Tuning a nanobody against a bacterial CENP-V/GFA domain

The problem at this site is how to cover hydrophobic surface while accommodating the acidic groups scattered around it. The target, a bacterial CENP-V/GFA domain-containing protein, presents aliphatic and aromatic side chains on its strands and helices, with glutamates close by. Burying a carboxylate is costly unless it gets a hydrogen-bond partner, so both shape and polarity matter. All the structures and binding outcomes here come from computation, and none has been measured.

Target sequence: MVASISGSIQGDECIESYFFCQHCGVYTVEVYWDMFSGDEKASVHGPVSKAEGDAQVELIGQCSRPWDKKCRCPAHLSYFGESLD

Starting nanobody sequence: DVQLVESGGGLVQPGGSLRLSCAASGRTISDYVMGWFRQAPGKEREFVVAITSYGDIHDAVSLEGRFTISRDNAKNTVYLQINSLRPEDTAVYYCASAKSLSLAGRFRPGGYDYWGQGTLVTVSS

A model of the two together, with the target as the first chain:
Amino acid sequence: MVASISGSIQGDECIESYFFCQHCGVYTVEVYWDMFSGDEKASVHGPVSKAEGDAQVELIGQCSRPWDKKCRCPAHLSYFGESLD
Amino acid sequence: DVQLVESGGGLVQPGGSLRLSCAASGRTISDYVMGWFRQAPGKEREFVVAITSYGDIHDAVSLEGRFTISRDNAKNTVYLQINSLRPEDTAVYYCASAKSLSLAGRFRPGGYDYWGQGTLVTVSS
Repeated sequence: MVASISGSIQGDECIESYFFCQHCGVYTVEVYWDMFSGDEKASVHGPVSKAEGDAQVELIGQCSRPWDKKCRCPAHLSYFGESLD
Repeated sequence: DVQLVESGGGLVQPGGSLRLSCAASGRTISDYVMGWFRQAPGKEREFVVAITSYGDIHDAVSLEGRFTISRDNAKNTVYLQINSLRPEDTAVYYCASAKSLSLAGRFRPGGYDYWGQGTLVTVSS
């Protein structure tokens, strides 16, 4: 795992985790949801281009508390958008 | 700020094809995630397809690849090509944009900052 960031969106908790495949030269991203209802979901997305993944990892690295689902720093707002709680 | 205007909707026969356009102004779309959503009567707005500023495309698997997004940066416009149209594709189609890089946000309407007014596609039954 290269980077991970957590947020809360309309009461649903989300964790997005970036994995880089050195052999493939691309990222995969695991999206984990812990829904307000108590449901949990995980999905894997990819390939994500190295250029996109590197930019997202850099943005996450600008946050001092990426694990904090309640963080509203500029990086969190840029990453999750206006729906961030 | 980004202003988005959809066009190209209309009445079409089953099995037909249609290309929707989303003209953007205010900022270049090359820096944005652009997405298409649709809303059928009585249903929630549903994710169709998105394209990132890096050219990565993510589509809804349930739509079986019948929906193709493309962008033309010179015209600051994105397109939605809809093939093999079915009556259940009848909906208002919306173009949306965001600076967000969140994967979770791309699949949800709440992840997008700017929206068009929508264009109606009606597929006769």

Residues are numbered sequentially along each chain, not by an antibody scheme. The nanobody engages the target through CDR2 and CDR3. Every mutation is in the nanobody, and each variant is compared with the parent sequence, meaning the best design so far.

The first variant changes aspartate 56 to glutamate in CDR2. The aspartate hydrogen-bonds to the side chain and backbone of the target's Ser49, while sitting near the like charge of target Glu52. This variant is predicted to bind worse. It yields no reliable bound structure, so its contacts are unknown. Possibly the extra methylene carries the carboxylate past Ser49 while keeping the repulsion.

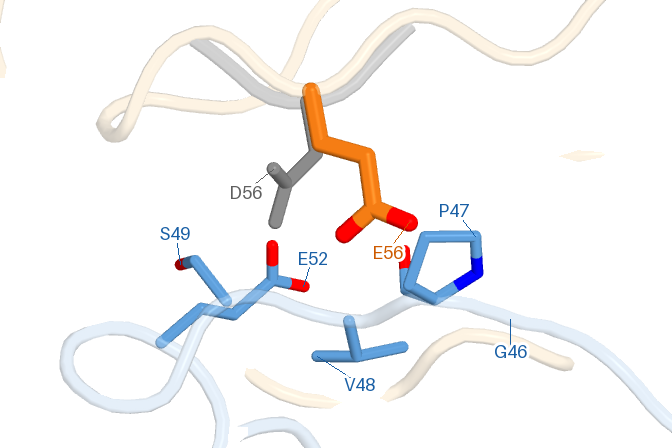
Aspartate 56 to glutamate, overlaid on the parent's pose near target Ser49 and Glu52, with the old side chain gray, the new one orange and target residues blue. These views use one predicted model apiece and draw its polar contacts as dashes; a bond that most other predictions lack is treated as absent in the text.

In CDR3, the next mutation is leucine 103 to isoleucine. The leucine rests against target Val29 and His45, and its backbone hydrogen-bonds to Glu16. Predicted binding is improved, and this becomes the parent sequence. Isoleucine keeps those interactions and also packs against the target's Val31 and Glu16. Moving the branch closer to the backbone may suit this patch of strand surface, though the two isomers differ only subtly.

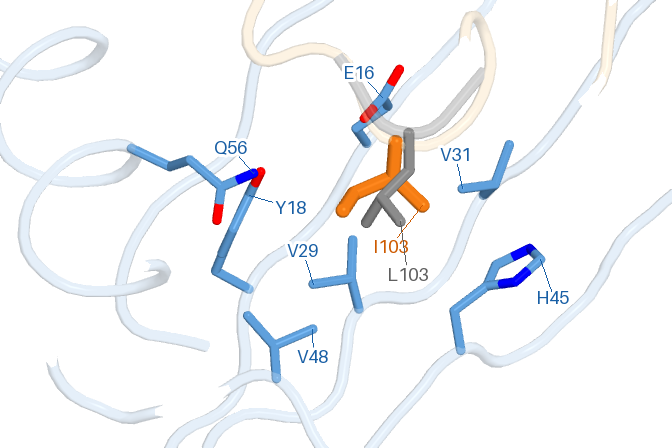
Leucine 103 to isoleucine, with target Glu16, Val29, Val31 and His45.

Serine 100 to glutamine lengthens a CDR3 residue that, in the current parent, only grazes the target from Ser78 to Gly81. Predicted binding is essentially unchanged, so serine stays. Glutamine hydrogen-bonds to target Gln56 and the Tyr79 backbone, and lies against Tyr79. Those bonds may just repay the cost of dehydrating and ordering a flexible side chain.

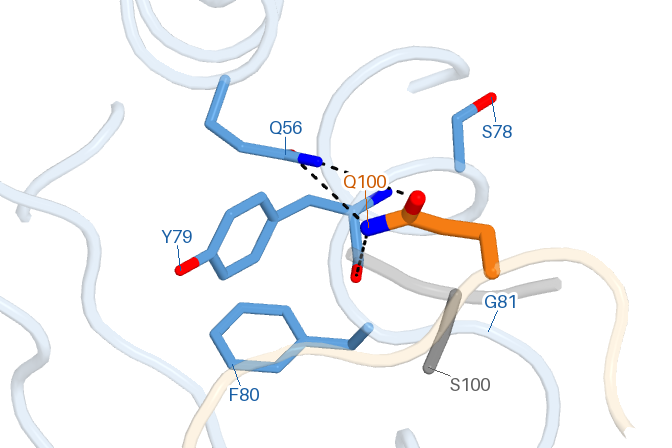
Serine 100 to glutamine, with target Gln56 and Ser78 through Gly81.

Serine 100 to tyrosine puts a ring at the same lightly contacting position. The mutation is predicted to impair binding and is dropped. Tyrosine merely brushes target Ser78, which suggests that a large, rigid side chain finds no useful place to settle here.

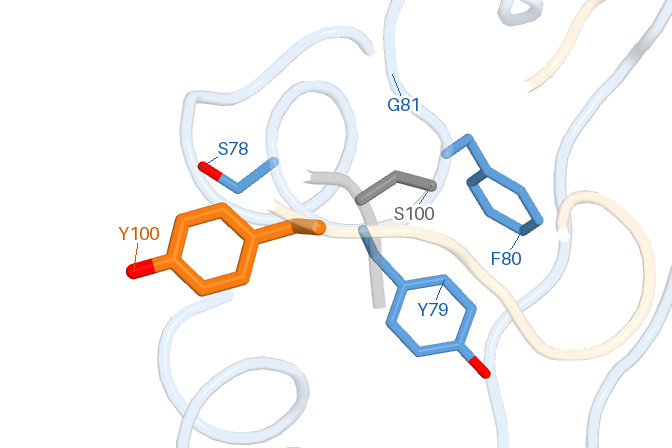
Serine 100 to tyrosine, beside target Ser78, Tyr79, Phe80 and Gly81.

Back in CDR2, aspartate 56 to threonine replaces the acid that bonds to and packs against target Ser49, close to Glu52. The variant is predicted to bind better and takes over as parent. Threonine gives up Ser49 and hydrogen-bonds to Glu52 instead. A plausible explanation is that a neutral donor makes a partner of a formerly repulsive neighbor, although losing Ser49 could offset part of that benefit.

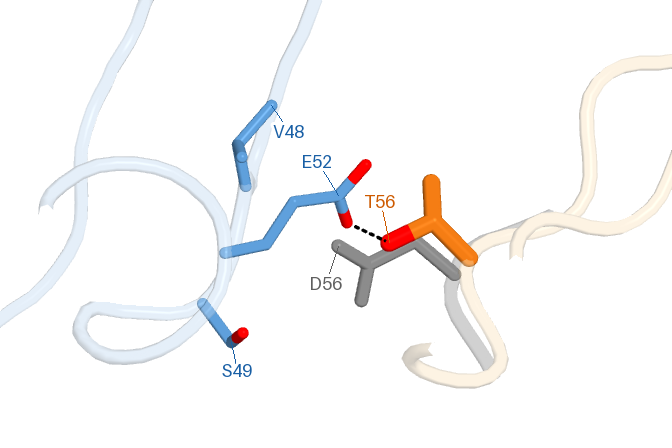
Aspartate 56 to threonine, with target Val48, Ser49 and Glu52.

Glycine 105 to leucine adds a side chain at a CDR3 position that has no persistent contact with the target. This is predicted to improve binding, and the leucine is carried forward. It packs against target Ile9, Phe80 and Ser83. Nearby, the nanobody's Ser100 gains a hydrogen bond to the Tyr79 backbone and its Ala104 reaches Val31, while its Ile103 stops packing against Glu16. The leucine probably buries hydrophobic surface that glycine leaves uncovered, and it may also steady the loop.

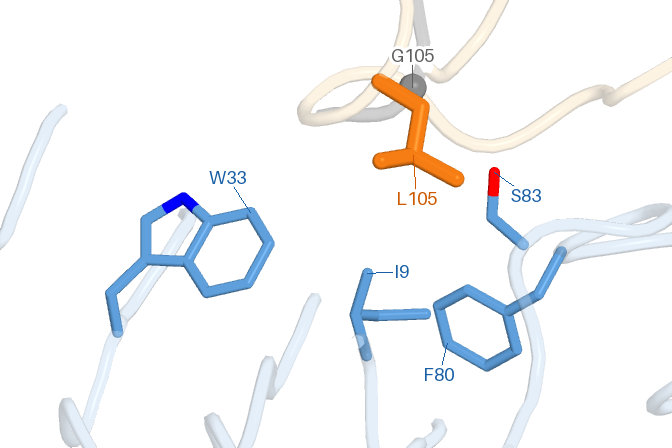
Glycine 105 to leucine, with target Ile9, Trp33, Phe80 and Ser83.

Phenylalanine 107 to tyrosine adds a hydroxyl to the CDR3 ring that leans on target His45. The variant is predicted to bind about as well as the parent, which keeps phenylalanine. Tyrosine preserves the packing and hydrogen-bonds to His45, but that bond may be worth little more than the bonds to water it replaces.

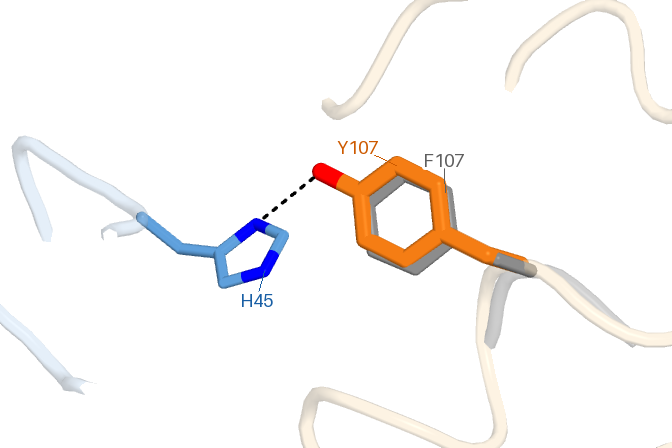
Phenylalanine 107 to tyrosine, next to target His45.

Tyrosine 54 to phenylalanine removes the hydroxyl from a CDR2 ring that lies against Ala51 and Glu52 on a target helix. There is no appreciable change in predicted binding, and tyrosine is retained. Phenylalanine covers the same residues, and the nanobody's Ala104 picks up packing against Glu16. The hydroxyl appears dispensable.

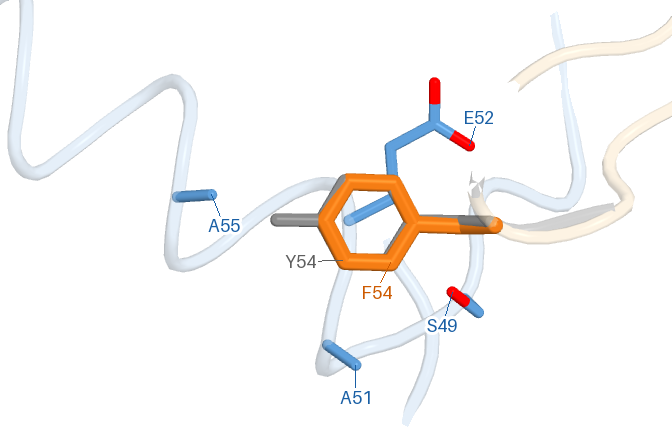
Tyrosine 54 to phenylalanine, with target Ser49, Ala51, Glu52 and Ala55.

Aspartate 113 to asparagine neutralizes a CDR3 charge that sits close to target Glu82. Predicted binding stays about level, and the mutation is not adopted. Asparagine hydrogen-bonds to Glu82, and the nanobody's Ala104 again touches Glu16. The original repulsion may be mild, as would be expected if water screens it at this loop.

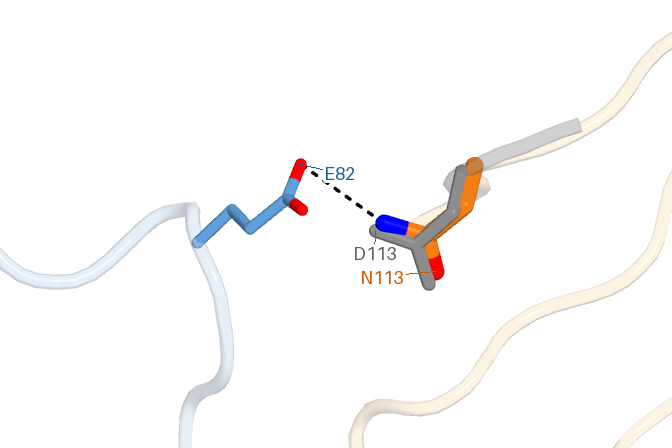
Aspartate 113 to asparagine, near target Glu82.

Arginine 108 to isoleucine alters a CDR3 side chain that rests on target Trp33 in the parent. The prediction is for similar binding, so arginine remains. Isoleucine makes no lasting contact with the target, implying that the arginine's contact with the indole contributes little.

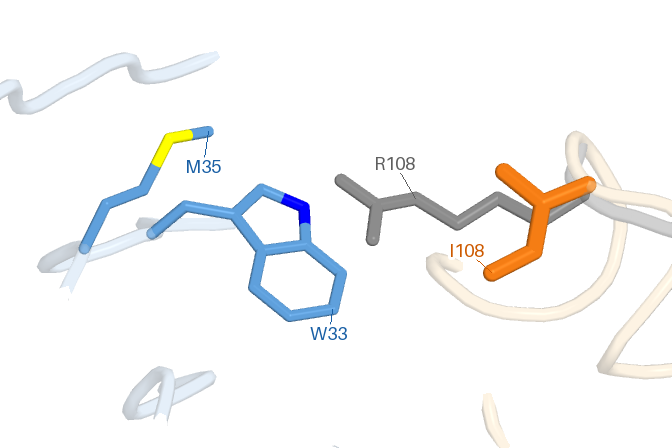
Arginine 108 to isoleucine, with target Trp33 and Met35.

Serine 100 to valine removes the hydroxyl from a residue that now hydrogen-bonds to the backbone of target Tyr79. Predicted binding is about the same, and the parent stands. Valine loses that bond and packs against Phe80, perhaps an even trade. With serine, glutamine and valine all tolerated, this position seems less sensitive to polarity than to the bulk of a ring.

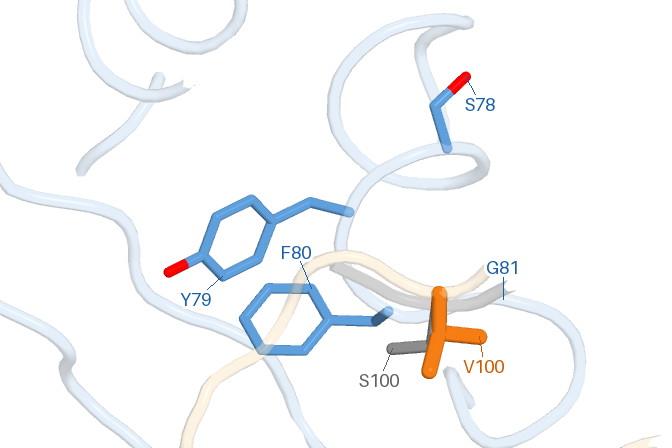
Serine 100 to valine, beside target Ser78, Tyr79, Phe80 and Gly81.

Serine 102 to arginine changes a residue in the middle of the CDR3 contact stretch. The serine hydrogen-bonds to target Glu16, pairs backbone to backbone with Tyr79, and nestles against Tyr79 and Phe80. Predicted binding is sharply reduced, and the variant is discarded. The complex cannot be modelled with confidence, so there are no new contacts to inspect. Arginine might in principle pair with Glu16, but most likely it cannot fit the space the serine occupies without displacing the loop.

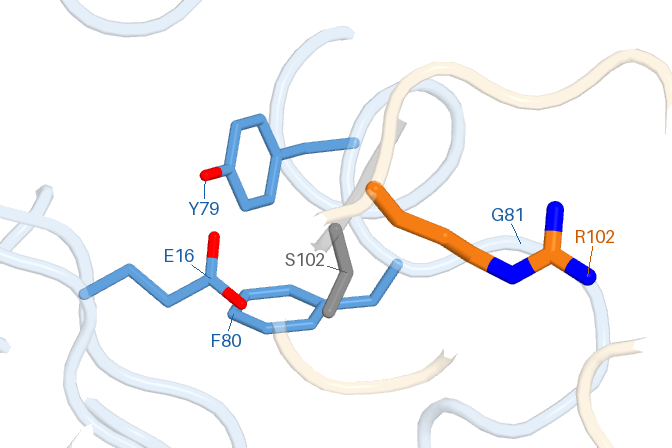
Serine 102 to arginine, with target Glu16, Tyr79, Phe80 and Gly81.

Next door is leucine 101 to isoleucine. The leucine's backbone hydrogen-bonds to target Gln56 and to the Tyr79 backbone, and the residue also packs against Tyr79. The swap leaves predicted binding essentially where it was, and leucine is kept. Isoleucine holds on to Tyr79 and reaches Leu59, but loses the Gln56 bond. The nanobody's Ser100 meanwhile exchanges its Tyr79 bond for packing against Phe80. These gains and losses seem to cancel.

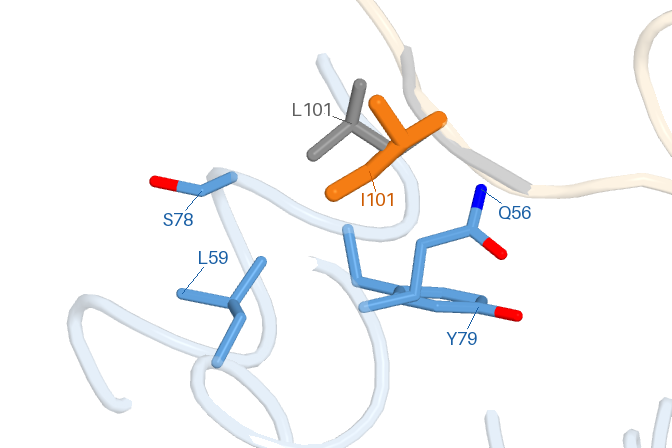
Leucine 101 to isoleucine, with target Gln56, Leu59, Ser78 and Tyr79.

Isoleucine 103 to leucine restores the original residue, now in a parent carrying Thr56 and Leu105. The isoleucine touches target Val29, Val31 and His45, with its backbone bonded to Glu16. The two versions are predicted to bind about equally, so isoleucine stays. Leucine now makes all the same contacts, including Val31. Elsewhere in the nanobody, Ser100 bonds to the Phe80 backbone, Ala104 touches Glu16, and Arg106 loses its salt bridge to Glu52. The earlier advantage of isoleucine therefore either depends on its surroundings or is less secure than it first looked.

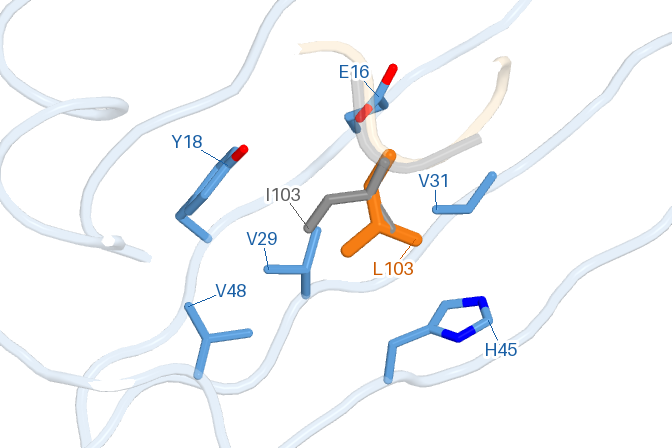
Isoleucine 103 to leucine, with target Glu16, Val29, Val31 and His45.

Leucine 101 to valine shortens the residue that packs against target Tyr79 and bonds through its backbone to Gln56 and Tyr79. Predicted binding hardly moves, and the parent is unchanged. Valine keeps the Tyr79 packing and backbone pairing, and packs against Gln56 instead of bonding to it. Leucine, isoleucine and valine all preserve the Tyr79 interactions, which may be why they are interchangeable.

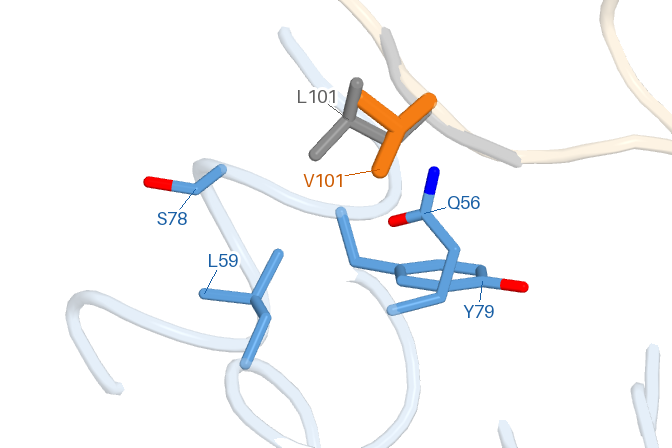
Leucine 101 to valine, with target Gln56, Leu59, Ser78 and Tyr79.

Threonine 56 to aspartate is another reversion, replacing the hydroxyl that bonds to target Glu52. It makes no clear difference to predicted binding, and threonine is retained. Aspartate recovers its bonds to Ser49 and packs against Ser49 and Glu52, despite the like charge. The nanobody's Ser100 also bonds to the Phe80 backbone, and its Ala104 touches Glu16. With Leu105 present, either short polar residue seems workable, so charge relief alone cannot be the whole story. The contacts do not explain why the earlier preference disappears.

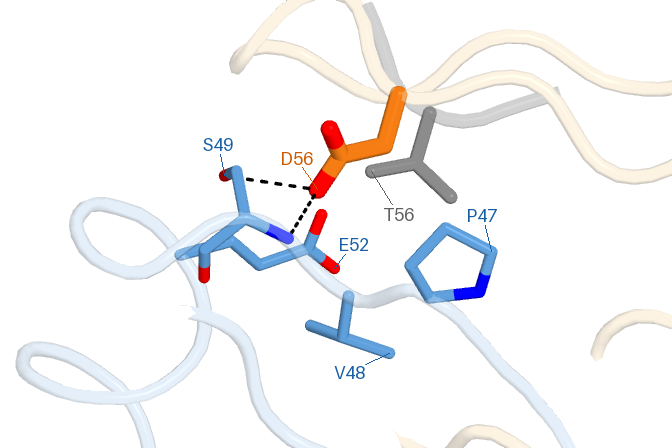
Threonine 56 to aspartate, with target Pro47, Val48, Ser49 and Glu52.

Arginine 108 to valine puts a small branched residue in place of the side chain lying on target Trp33. Binding is predicted to be comparable, and the mutation is set aside. Like isoleucine, valine has no sustained contact with the target, again suggesting that little depends on this position.

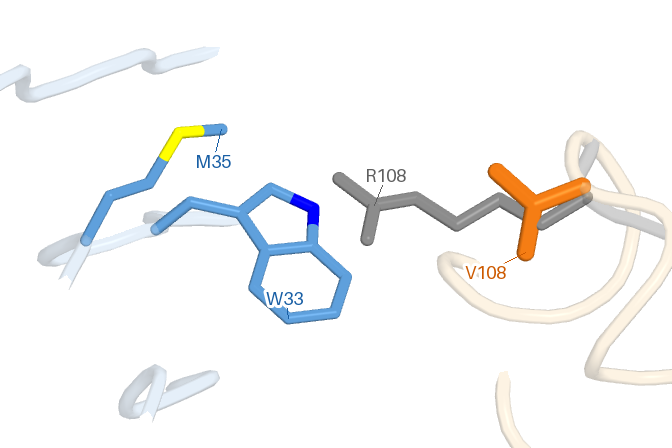
Arginine 108 to valine, with target Trp33 and Met35.

Tyrosine 54 to aspartate exchanges the ring covering target Ala51 and Glu52 for a short acid. This variant is predicted to bind worse, so tyrosine stays. Aspartate hydrogen-bonds to Ser49 but loses the helix packing and brings a negative charge near Glu52. The nanobody's Thr52 and Thr56 both lose their hold on that glutamate, although Ala104 gains contact with Glu16. Since phenylalanine is tolerated, the likely causes are the missing ring and the added charge, which this variant cannot separate.

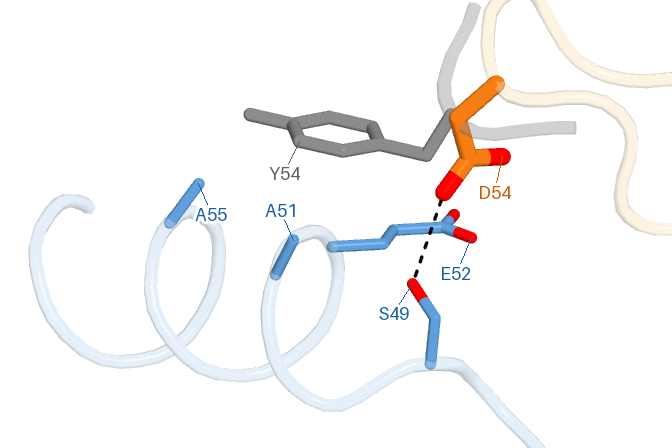
Tyrosine 54 to aspartate, with target Ser49, Ala51, Glu52 and Ala55.

The best design overall carries leucine 103 to isoleucine, aspartate 56 to threonine and glycine 105 to leucine. It is predicted to bind far better than the starting nanobody, with a confidently modelled interface. Because the mutations at 103 and 56 can each be reversed with little effect, Leu105 is the best-supported contributor, although its own reversion is untested.

Final nanobody sequence: DVQLVESGGGLVQPGGSLRLSCAASGRTISDYVMGWFRQAPGKEREFVVAITSYGTIHDAVSLEGRFTISRDNAKNTVYLQINSLRPEDTAVYYCASAKSLSIALRFRPGGYDYWGQGTLVTVSS

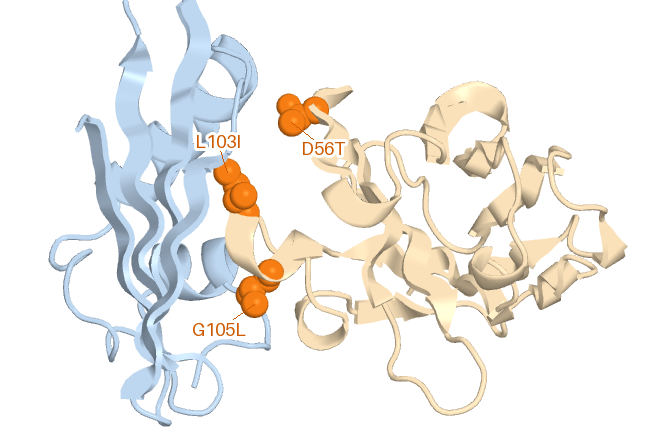
The whole final complex, with the target pale blue, the nanobody pale orange and the side chains that differ from the start shown as orange spheres.

For this target, the predictions favor a CDR3 whose residues 101 to 105 combine backbone hydrogen bonds to the target's Glu16 and Tyr79 with compact packing. That means leucine, isoleucine or valine at 101 against Tyr79, the small serine at 102, isoleucine or leucine at 103 over Val29, Val31 and His45, and leucine at 105 against Ile9 and Phe80. Ala104, which is not varied here, also bonds to Glu16 and touches Val31 and Trp33.

In CDR2, the predictions favor an aromatic ring at 54 and a short polar residue at 56, with the target's Glu52 engaged by the nanobody's Thr52 and Thr56 and by Arg106 from CDR3. Positions 107, 108 and 113 tolerate the substitutions tried, and extra hydrogen bonds at 100, 107 and 113 bring no predicted gain. The choices to avoid are tyrosine at 100, aspartate at 54, glutamate at 56 and, above all, arginine at 102.